# Antibody Fv design against alkaline shock protein 23

Target, alkaline shock protein 23 from Bacillales: MAEQIQQLEAGNIKISNDVVGKIAGMAALETPGIAAMSGGLSEGWAKRLSGKNVQKGVSVEVGQLEAAIDLRIIVLYETPIHEVSRILQQNVREAVESMTGLRVVEVNVKVEGVAFKDDAV

Starting Fv, numbered sequentially along each chain: VH: EVQLVQSGAEVKKPGSSVKVSCKASGGTFSDSNFSWVRQAPGQGLEWMGGINRIIGLTNYAQKFQGRVTITADESTSTAYMELSSLRSEDTAVYYCARLGFPQANMFESWGQGTLVTVSS VL: NFMLTQPHSVSESPGKTVTISCTRSSGDIGRSKVYWYQQRPGSAPTTVIYRNDKRPSGVPDRFSGSIDSSSNSASLTISGLKTEDEADYYCQSFDYDLGLTVFGGGTKLTVL

Structure prediction before any mutation:
Amino acid sequence: MAEQIQQLEAGNIKISNDVVGKIAGMAALETPGIAAMSGGLSEGWAKRLSGKNVQKGVSVEVGQLEAAIDLRIIVLYETPIHEVSRILQQNVREAVESMTGLRVVEVNVKVEGVAFKDDAV
Amino acid sequence: EVQLVQSGAEVKKPGSSVKVSCKASGGTFSDSNFSWVRQAPGQGLEWMGGINRIIGLTNYAQKFQGRVTITADESTSTAYMELSSLRSEDTAVYYCARLGFPQANMFESWGQGTLVTVSS
Amino acid sequence: NFMLTQPHSVSESPGKTVTISCTRSSGDIGRSKVYWYQQRPGSAPTTVIYRNDKRPSGVPDRFSGSIDSSSNSASLTISGLKTEDEADYYCQSFDYDLGLTVFGGGTKLTVL
Repeated sequence: MAEQIQQLEAGNIKISNDVVGKIAGMAALETPGIAAMSGGLSEGWAKRLSGKNVQKGVSVEVGQLEAAIDLRIIVLYETPIHEVSRILQQNVREAVESMTGLRVVEVNVKVEGVAFKDDAV
Repeated sequence: EVQLVQSGAEVKKPGSSVKVSCKASGGTFSDSNFSWVRQAPGQGLEWMGGINRIIGLTNYAQKFQGRVTITADESTSTAYMELSSLRSEDTAVYYCARLGFPQANMFESWGQGTLVTVSS
Repeated sequence: NFMLTQPHSVSESPGKTVTISCTRSSGDIGRSKVYWYQQRPGSAPTTVIYRNDKRPSGVPDRFSGSIDSSSNSASLTISGLKTEDEADYYCQSFDYDLGLTVFGGGTKLTVL
């Protein structure tokens, strides 16, 4: 069976770690001040795969009704890291909760690098 | 701002099909989620279905299951809704709407609506 | 799945306050966020409240939203009513168990 949310025969939808990770990664990359997810530095060819590698730098634990999310990110130079991290946490929480209905109990952020020019995609 | 421009009004005979288009401009299409909502004359909003491009899932309201097909064409930035086996009760204004992100259940942008009239 | 029930119509004088209810038929109203849309005749809907009680940019602060767990309902409150508030109002929520969007039946607000 594909790892996607489907209309269930018996009612309930089961959400995979991969789906939550994709949602979280996309929300993180759309947050101003985020240059890239960490661990995607050798991603030249991967960028052509439209969204398939947004999960790099994302670790997720998914329970029955809850999720915990760990993010490893690279920020743009001179970014106010505390403010961007707060906005990042809010955006990721809102995206995962609104799209899946899971309660996000934590979003942990680790800044692993800085991009010195606008060479992030 | 993302703008949604829908195809023009259509007059259809019972038993035929209609395919309404919804072209997005001024933003990114590849990670957009779309819904189709119709409104019969003097009636409320009725959700028909939607395509969630982030999850890769298309859902339809039970009432329309089997008659509606919702698709998206990334190369033209266009979402489509096709409704088959038309009846007079299908006369309505058909809206496309783009859902927000990260507020994924908000109908953030609406097309102008497409009147579909089904008559003999 | 659940239904969202709204009064068919409400009316009130300019300057006064009106409250439009949105009652969830089954399951807890708090299970999903509630959204409110305004629709003027001949126009597409626009958002006036999102995620229960938040206003988009450009929506006056006289619009407010709330949730009441005891009555299993959401409410849209419009204070200081103006004639331009005359419109149809819809609540909306999401059924995560079935993956479905649910709209209320709509409320016609008349400002007399």

All structures and effects here come from a predictive model, and real binding may differ.

## The CDR3 loops and the target's helices

Step 1 is VH L57→Y + VH F101→M. In CDR-H2, L57 rests on target Q6, while F101 in CDR-H3 lies across target M26, A27, E30, A95 and M99. The variant comes out behind in the prediction, so the start remains the baseline. No reliable pose emerges. Flexible methionine may fill the space between the helices less well than a ring, though the tyrosine could also be responsible.

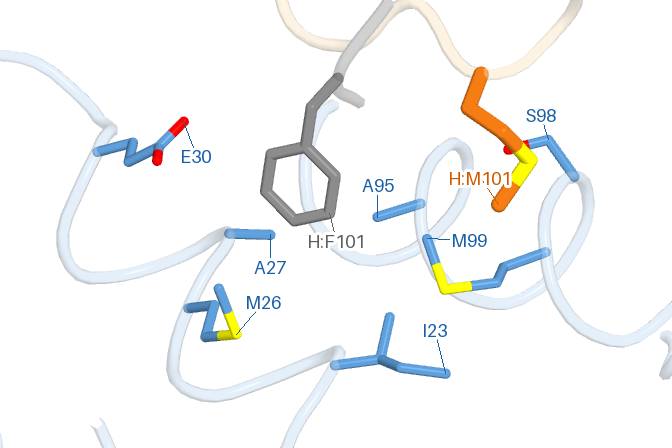
VH F101→M overlaid on the baseline pose near target M26, A27 and M99, with the old side chain gray, the new one orange and the target blue. Dashes in these pictures mark polar contacts in a single prediction; a bond that most other predictions lack is treated as absent in the text.

Step 2 makes one swap in CDR-L3, VL G99→R, where glycine only grazes target I13. The predicted effect is strongly positive, and this becomes the baseline. Arginine lies against I13 and hydrogen-bonds to the backbone of target M99 and T100. It probably suits this spot because the end of a helix exposes carbonyls that welcome a positively charged donor. VH F101 also gains contact with target I23, and VH Q103 with target E94.

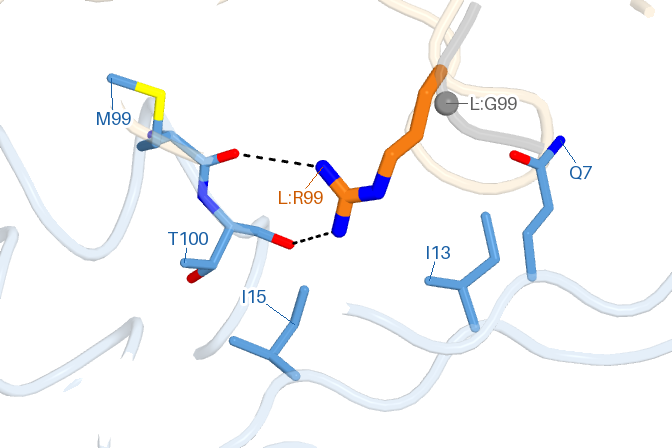
VL G99→R with target I13, M99 and T100.

Step 3 tries VH F101→I + VL Y96→S. F101 spans the helices, while Y96 hydrogen-bonds to the backbone of target S98 and leans on S98, T100 and G101. This pair is far inferior by the score and is dropped. The model cannot place the variant with confidence. Both swaps remove a ring, so lost packing is a plausible cause.

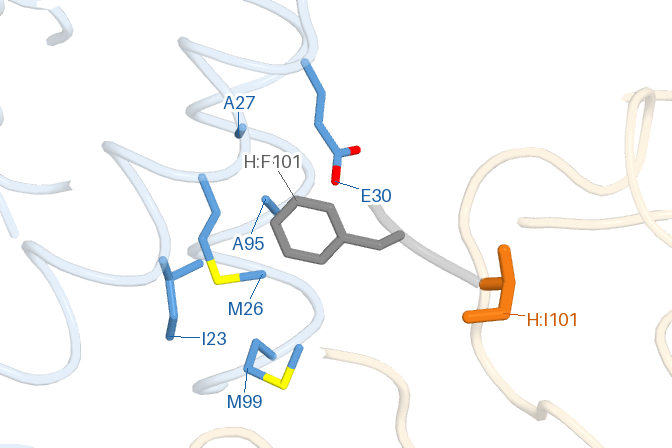
VH F101→I overlaid on the baseline pose among target I23, M26, A95 and M99.

Step 4 combines VH P102→N + VL R51→E. The proline sits against target E94 and A95, its backbone hydrogen-bonded to S98, and R51 in CDR-L2 forms a salt bridge with E94. The change is computed to be highly unfavorable, and the baseline stands. There is no dependable pose to inspect, but glutamate may repel E94, and removing proline may loosen CDR-H3.

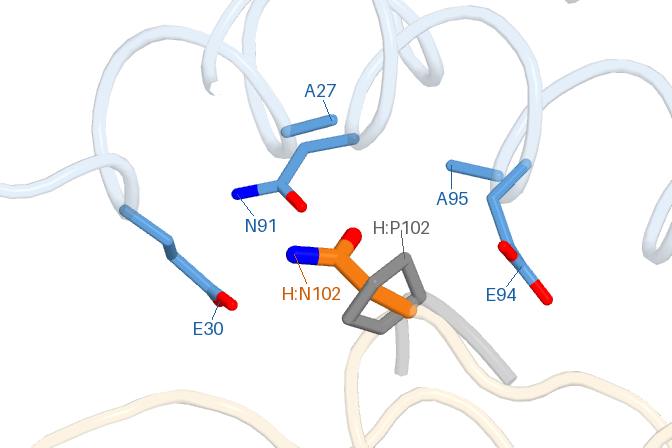
VH P102→N overlaid on the baseline pose near target N91, E94 and A95.

In step 5, VH N52→Q + VH F101→P alters a residue that just brushes target M99, along with the ring that bridges target M26 and A95. The variant falls far behind in the prediction and is set aside. Its placement is uncertain. Proline would give up the ring's reach and constrain the backbone, although its effect cannot be separated from the glutamine's.

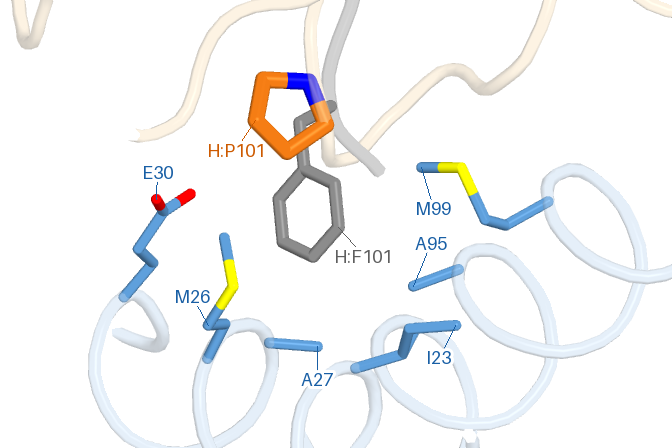
VH F101→P overlaid on the baseline pose beside target M26, A27 and A95.

## CDR-H2 and the contacts around target E94

Step 6 is VH T58→L + VL R51→H. T58 has no consistent partner on the target, and R51 pairs with target E94. The result is superior by the score, and both swaps enter the baseline. L58 packs against target Q7 and forms backbone-to-backbone hydrogen bonds with Q6 and L8. Nearby, VH G56 bonds to the Q6 backbone, VH N59 meets L8, and VH Y60 meets Q7. VL H51 hydrogen-bonds to E94 in place of the salt bridge. The strand-like pairing with the target's N-terminal loop may explain the gain, but neither swap is tested alone.

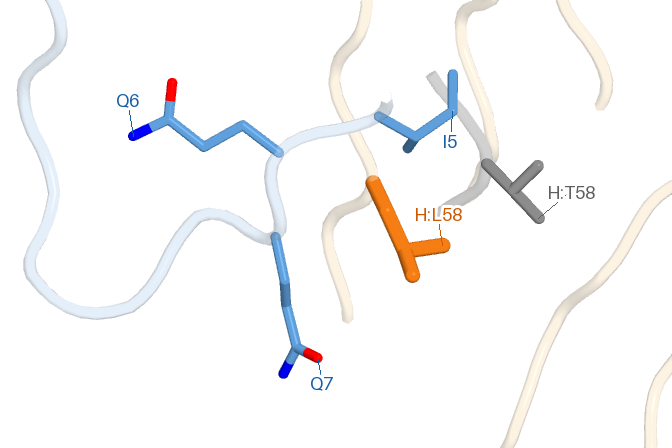
VH T58→L alongside target I5, Q6 and Q7.

Step 7, VH L58→T + VH P102→H, changes the leucine lying along target Q6 to L8 and the proline against target E94 and A95. The predicted effect is strongly negative, so neither swap is kept. No trustworthy pose results. Threonine may undo the backbone pairing, and histidine may fit poorly where compact proline meets the helix.

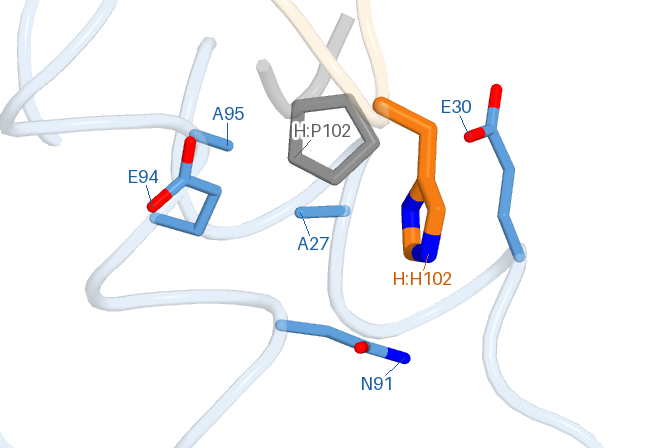
VH P102→H near target E30, E94 and A95.

## CDR-L3 and CDR-H3

Step 8 makes the swap VL L98→N, at a leucine now in only glancing contact with target L8. The prediction is essentially level, and the baseline keeps leucine. Asparagine touches L8 just as lightly, which suggests that this side chain contributes little.

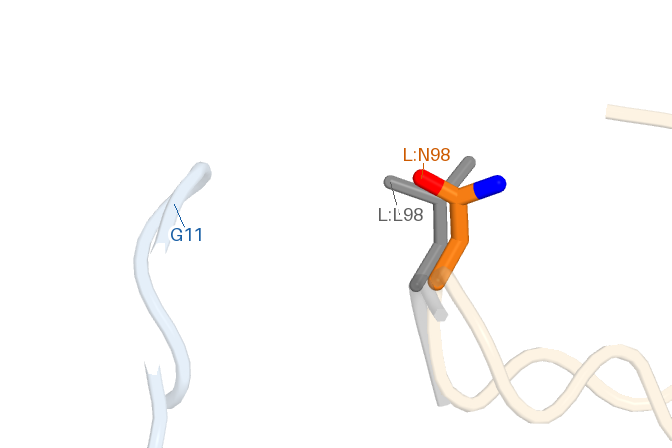
VL L98→N near target G11.

Step 9 pairs VH P102→A + VL Y96→N. Both original residues hydrogen-bond with target S98, with P102 also against A95 and Y96 against T100 and G101. By the score the variant is far inferior, and it is discarded. The model settles on no clear pose. Alanine is less rigid than proline and asparagine much shorter than tyrosine, so either could disturb the arrangement around S98.

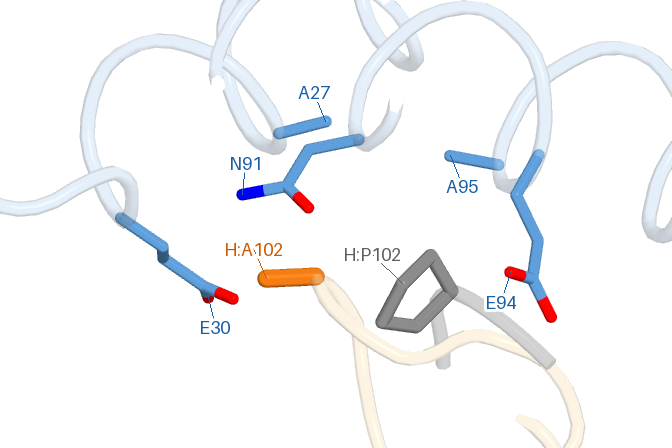
VH P102→A beside target A27, E94 and A95.

## The target's N-terminal loop and the interface rim

Step 10 is VH G56→Y + VH L58→K. Both positions pair with the backbone of target Q6, and L58 also contacts Q7 and L8. The computed effect is about neutral, leaving the baseline unchanged. The backbone bonds survive, and lysine lies along target I5 and Q7. Tyrosine reaches target E3, I5 and V19 and hydrogen-bonds to K22. However, VH R53 loses its salt bridge to target E3, which may offset the added contacts.

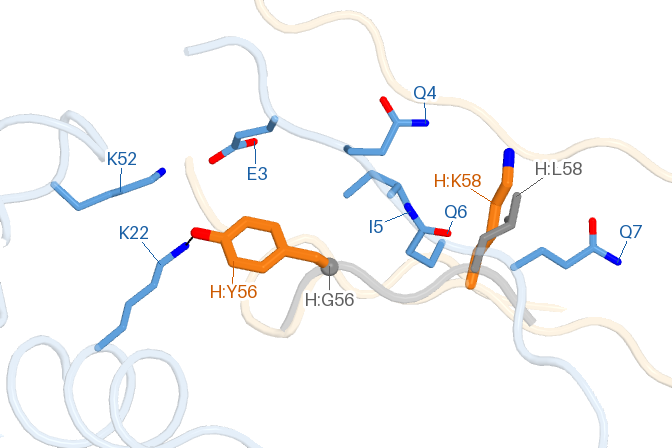
VH G56→Y + VH L58→K with target E3, I5, Q6, Q7 and K22.

Step 11 tries VH L58→I + VH N105→D. L58 runs beside target Q6 to L8, and N105 hydrogen-bonds to the backbone of target S98. The pair is computed to be very unfavorable and is not carried forward. I58 makes no lasting contact, while D105 touches S98 without the hydrogen bond and brings negative charge close to target E94. VH D31 also loses a salt bridge to target K22, and VH F101 loses target I23. Repulsion at VH 105 and branching close to the backbone at VH 58 may both contribute.

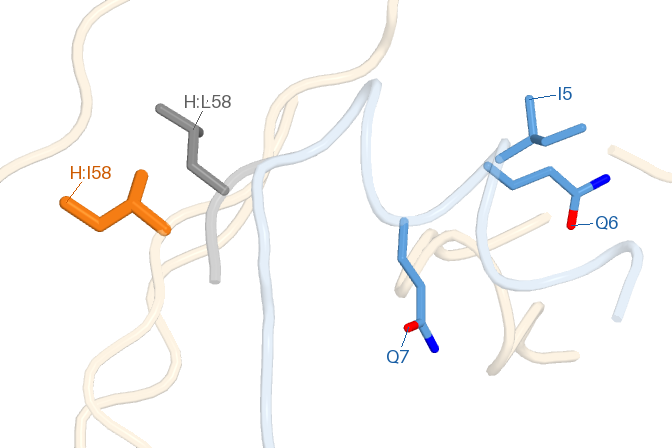
VH L58→I next to target I5, Q6 and Q7.

In step 12, VL L98→Y replaces the leucine that skims target L8. The variant roughly ties with the baseline in the prediction and is not adopted. The ring makes no more contact than leucine or asparagine, again suggesting a peripheral position.

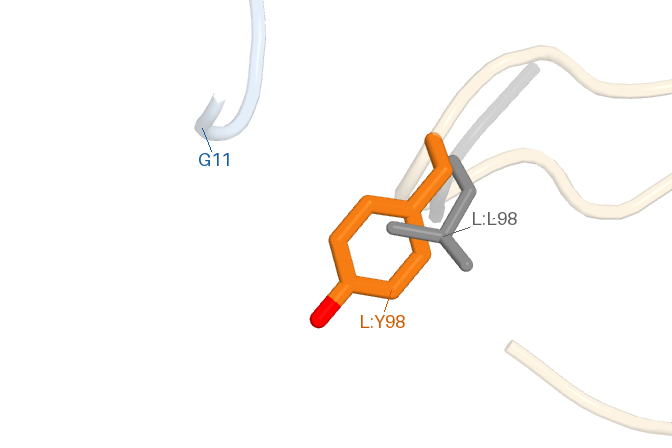
VL L98→Y near target G11.

Step 13 combines VH L57→I + VL H51→N. L57 rests on target Q6 and I13, while H51 both packs against target E94 and hydrogen-bonds to it. This variant comes out ahead in the prediction and becomes the baseline. I57 keeps only the I13 contact, N51 keeps only the hydrogen bond, and VH I54 loses a backbone hydrogen bond to target K22. These contacts do not explain the gain, though isoleucine's preference for an extended backbone might help at VH 57.

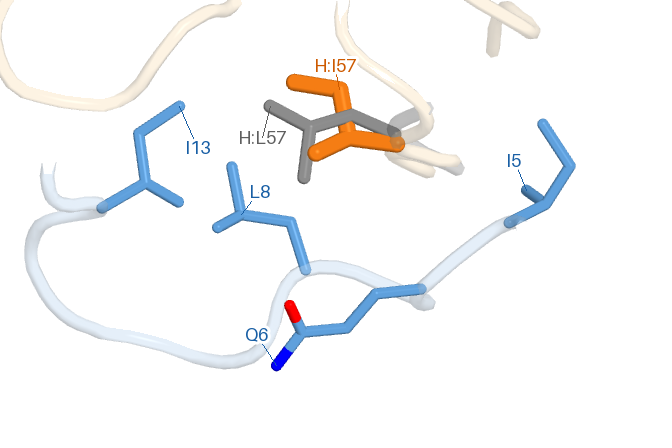
VH L57→I among target I5, Q6, L8 and I13.

Step 14 is VH L58→N + VL N51→F, changing the leucine paired with target Q6 and L8 and the asparagine bonded to target E94. The predicted effect is sharply negative, and the baseline holds. The pose moves, N58 has no stable contact, and VH I51, G56 and N59 let go of target I5, Q6 and L8, respectively. VL F51 touches E94 but cannot hydrogen-bond through its side chain. Either loss could underlie the result.

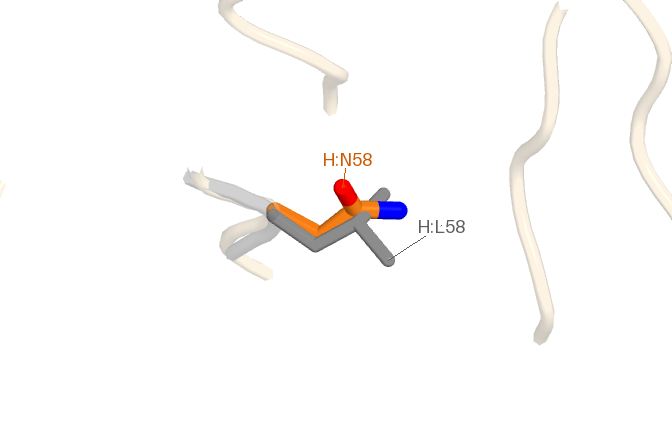
VH L58→N, with the baseline binder overlaid on the variant's pose.

## The whole interface

The best design is that of step 13, far ahead of the start in the prediction and with a confidently modelled interface. It carries VH L57→I + VH T58→L + VL R51→N + VL G99→R.

Final Fv: VH: EVQLVQSGAEVKKPGSSVKVSCKASGGTFSDSNFSWVRQAPGQGLEWMGGINRIIGILNYAQKFQGRVTITADESTSTAYMELSSLRSEDTAVYYCARLGFPQANMFESWGQGTLVTVSS VL: NFMLTQPHSVSESPGKTVTISCTRSSGDIGRSKVYWYQQRPGSAPTTVIYNNDKRPSGVPDRFSGSIDSSSNSASLTISGLKTEDEADYYCQSFDYDLRLTVFGGGTKLTVL

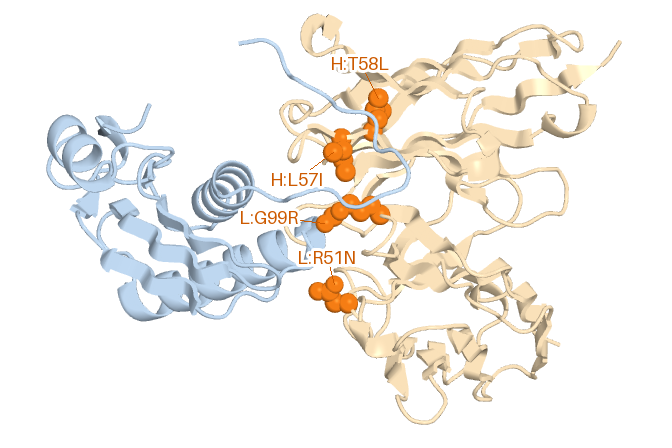
The final complex, with the target pale blue, the binder pale orange and side chains that differ from the start as orange spheres.

On the target's helices, the predictions favor an aromatic ring at VH 101 and proline at VH 102, with hydrophobic VH I54 and I55 helping to cover target M99. Around target S98 to T100, they favor side chains that donate hydrogen bonds to the backbone: VH N105, VL Y96 and VL R99. That arginine is the only gain traced to a single swap.

Along the target's N-terminal loop, they favor backbone pairing with CDR-H2, which is seen with leucine or lysine at VH 58 but not in variants bearing threonine, isoleucine or asparagine there. An aliphatic side chain at VH 57 suits target I13, and a hydrogen-bond donor at VL 51 suits target E94. VL 98 tolerates quite different residues.

The predictions argue against acidic residues near target E94 and against replacing VH F101, VH P102 or VL Y96, although each of these cautions rests on paired swaps.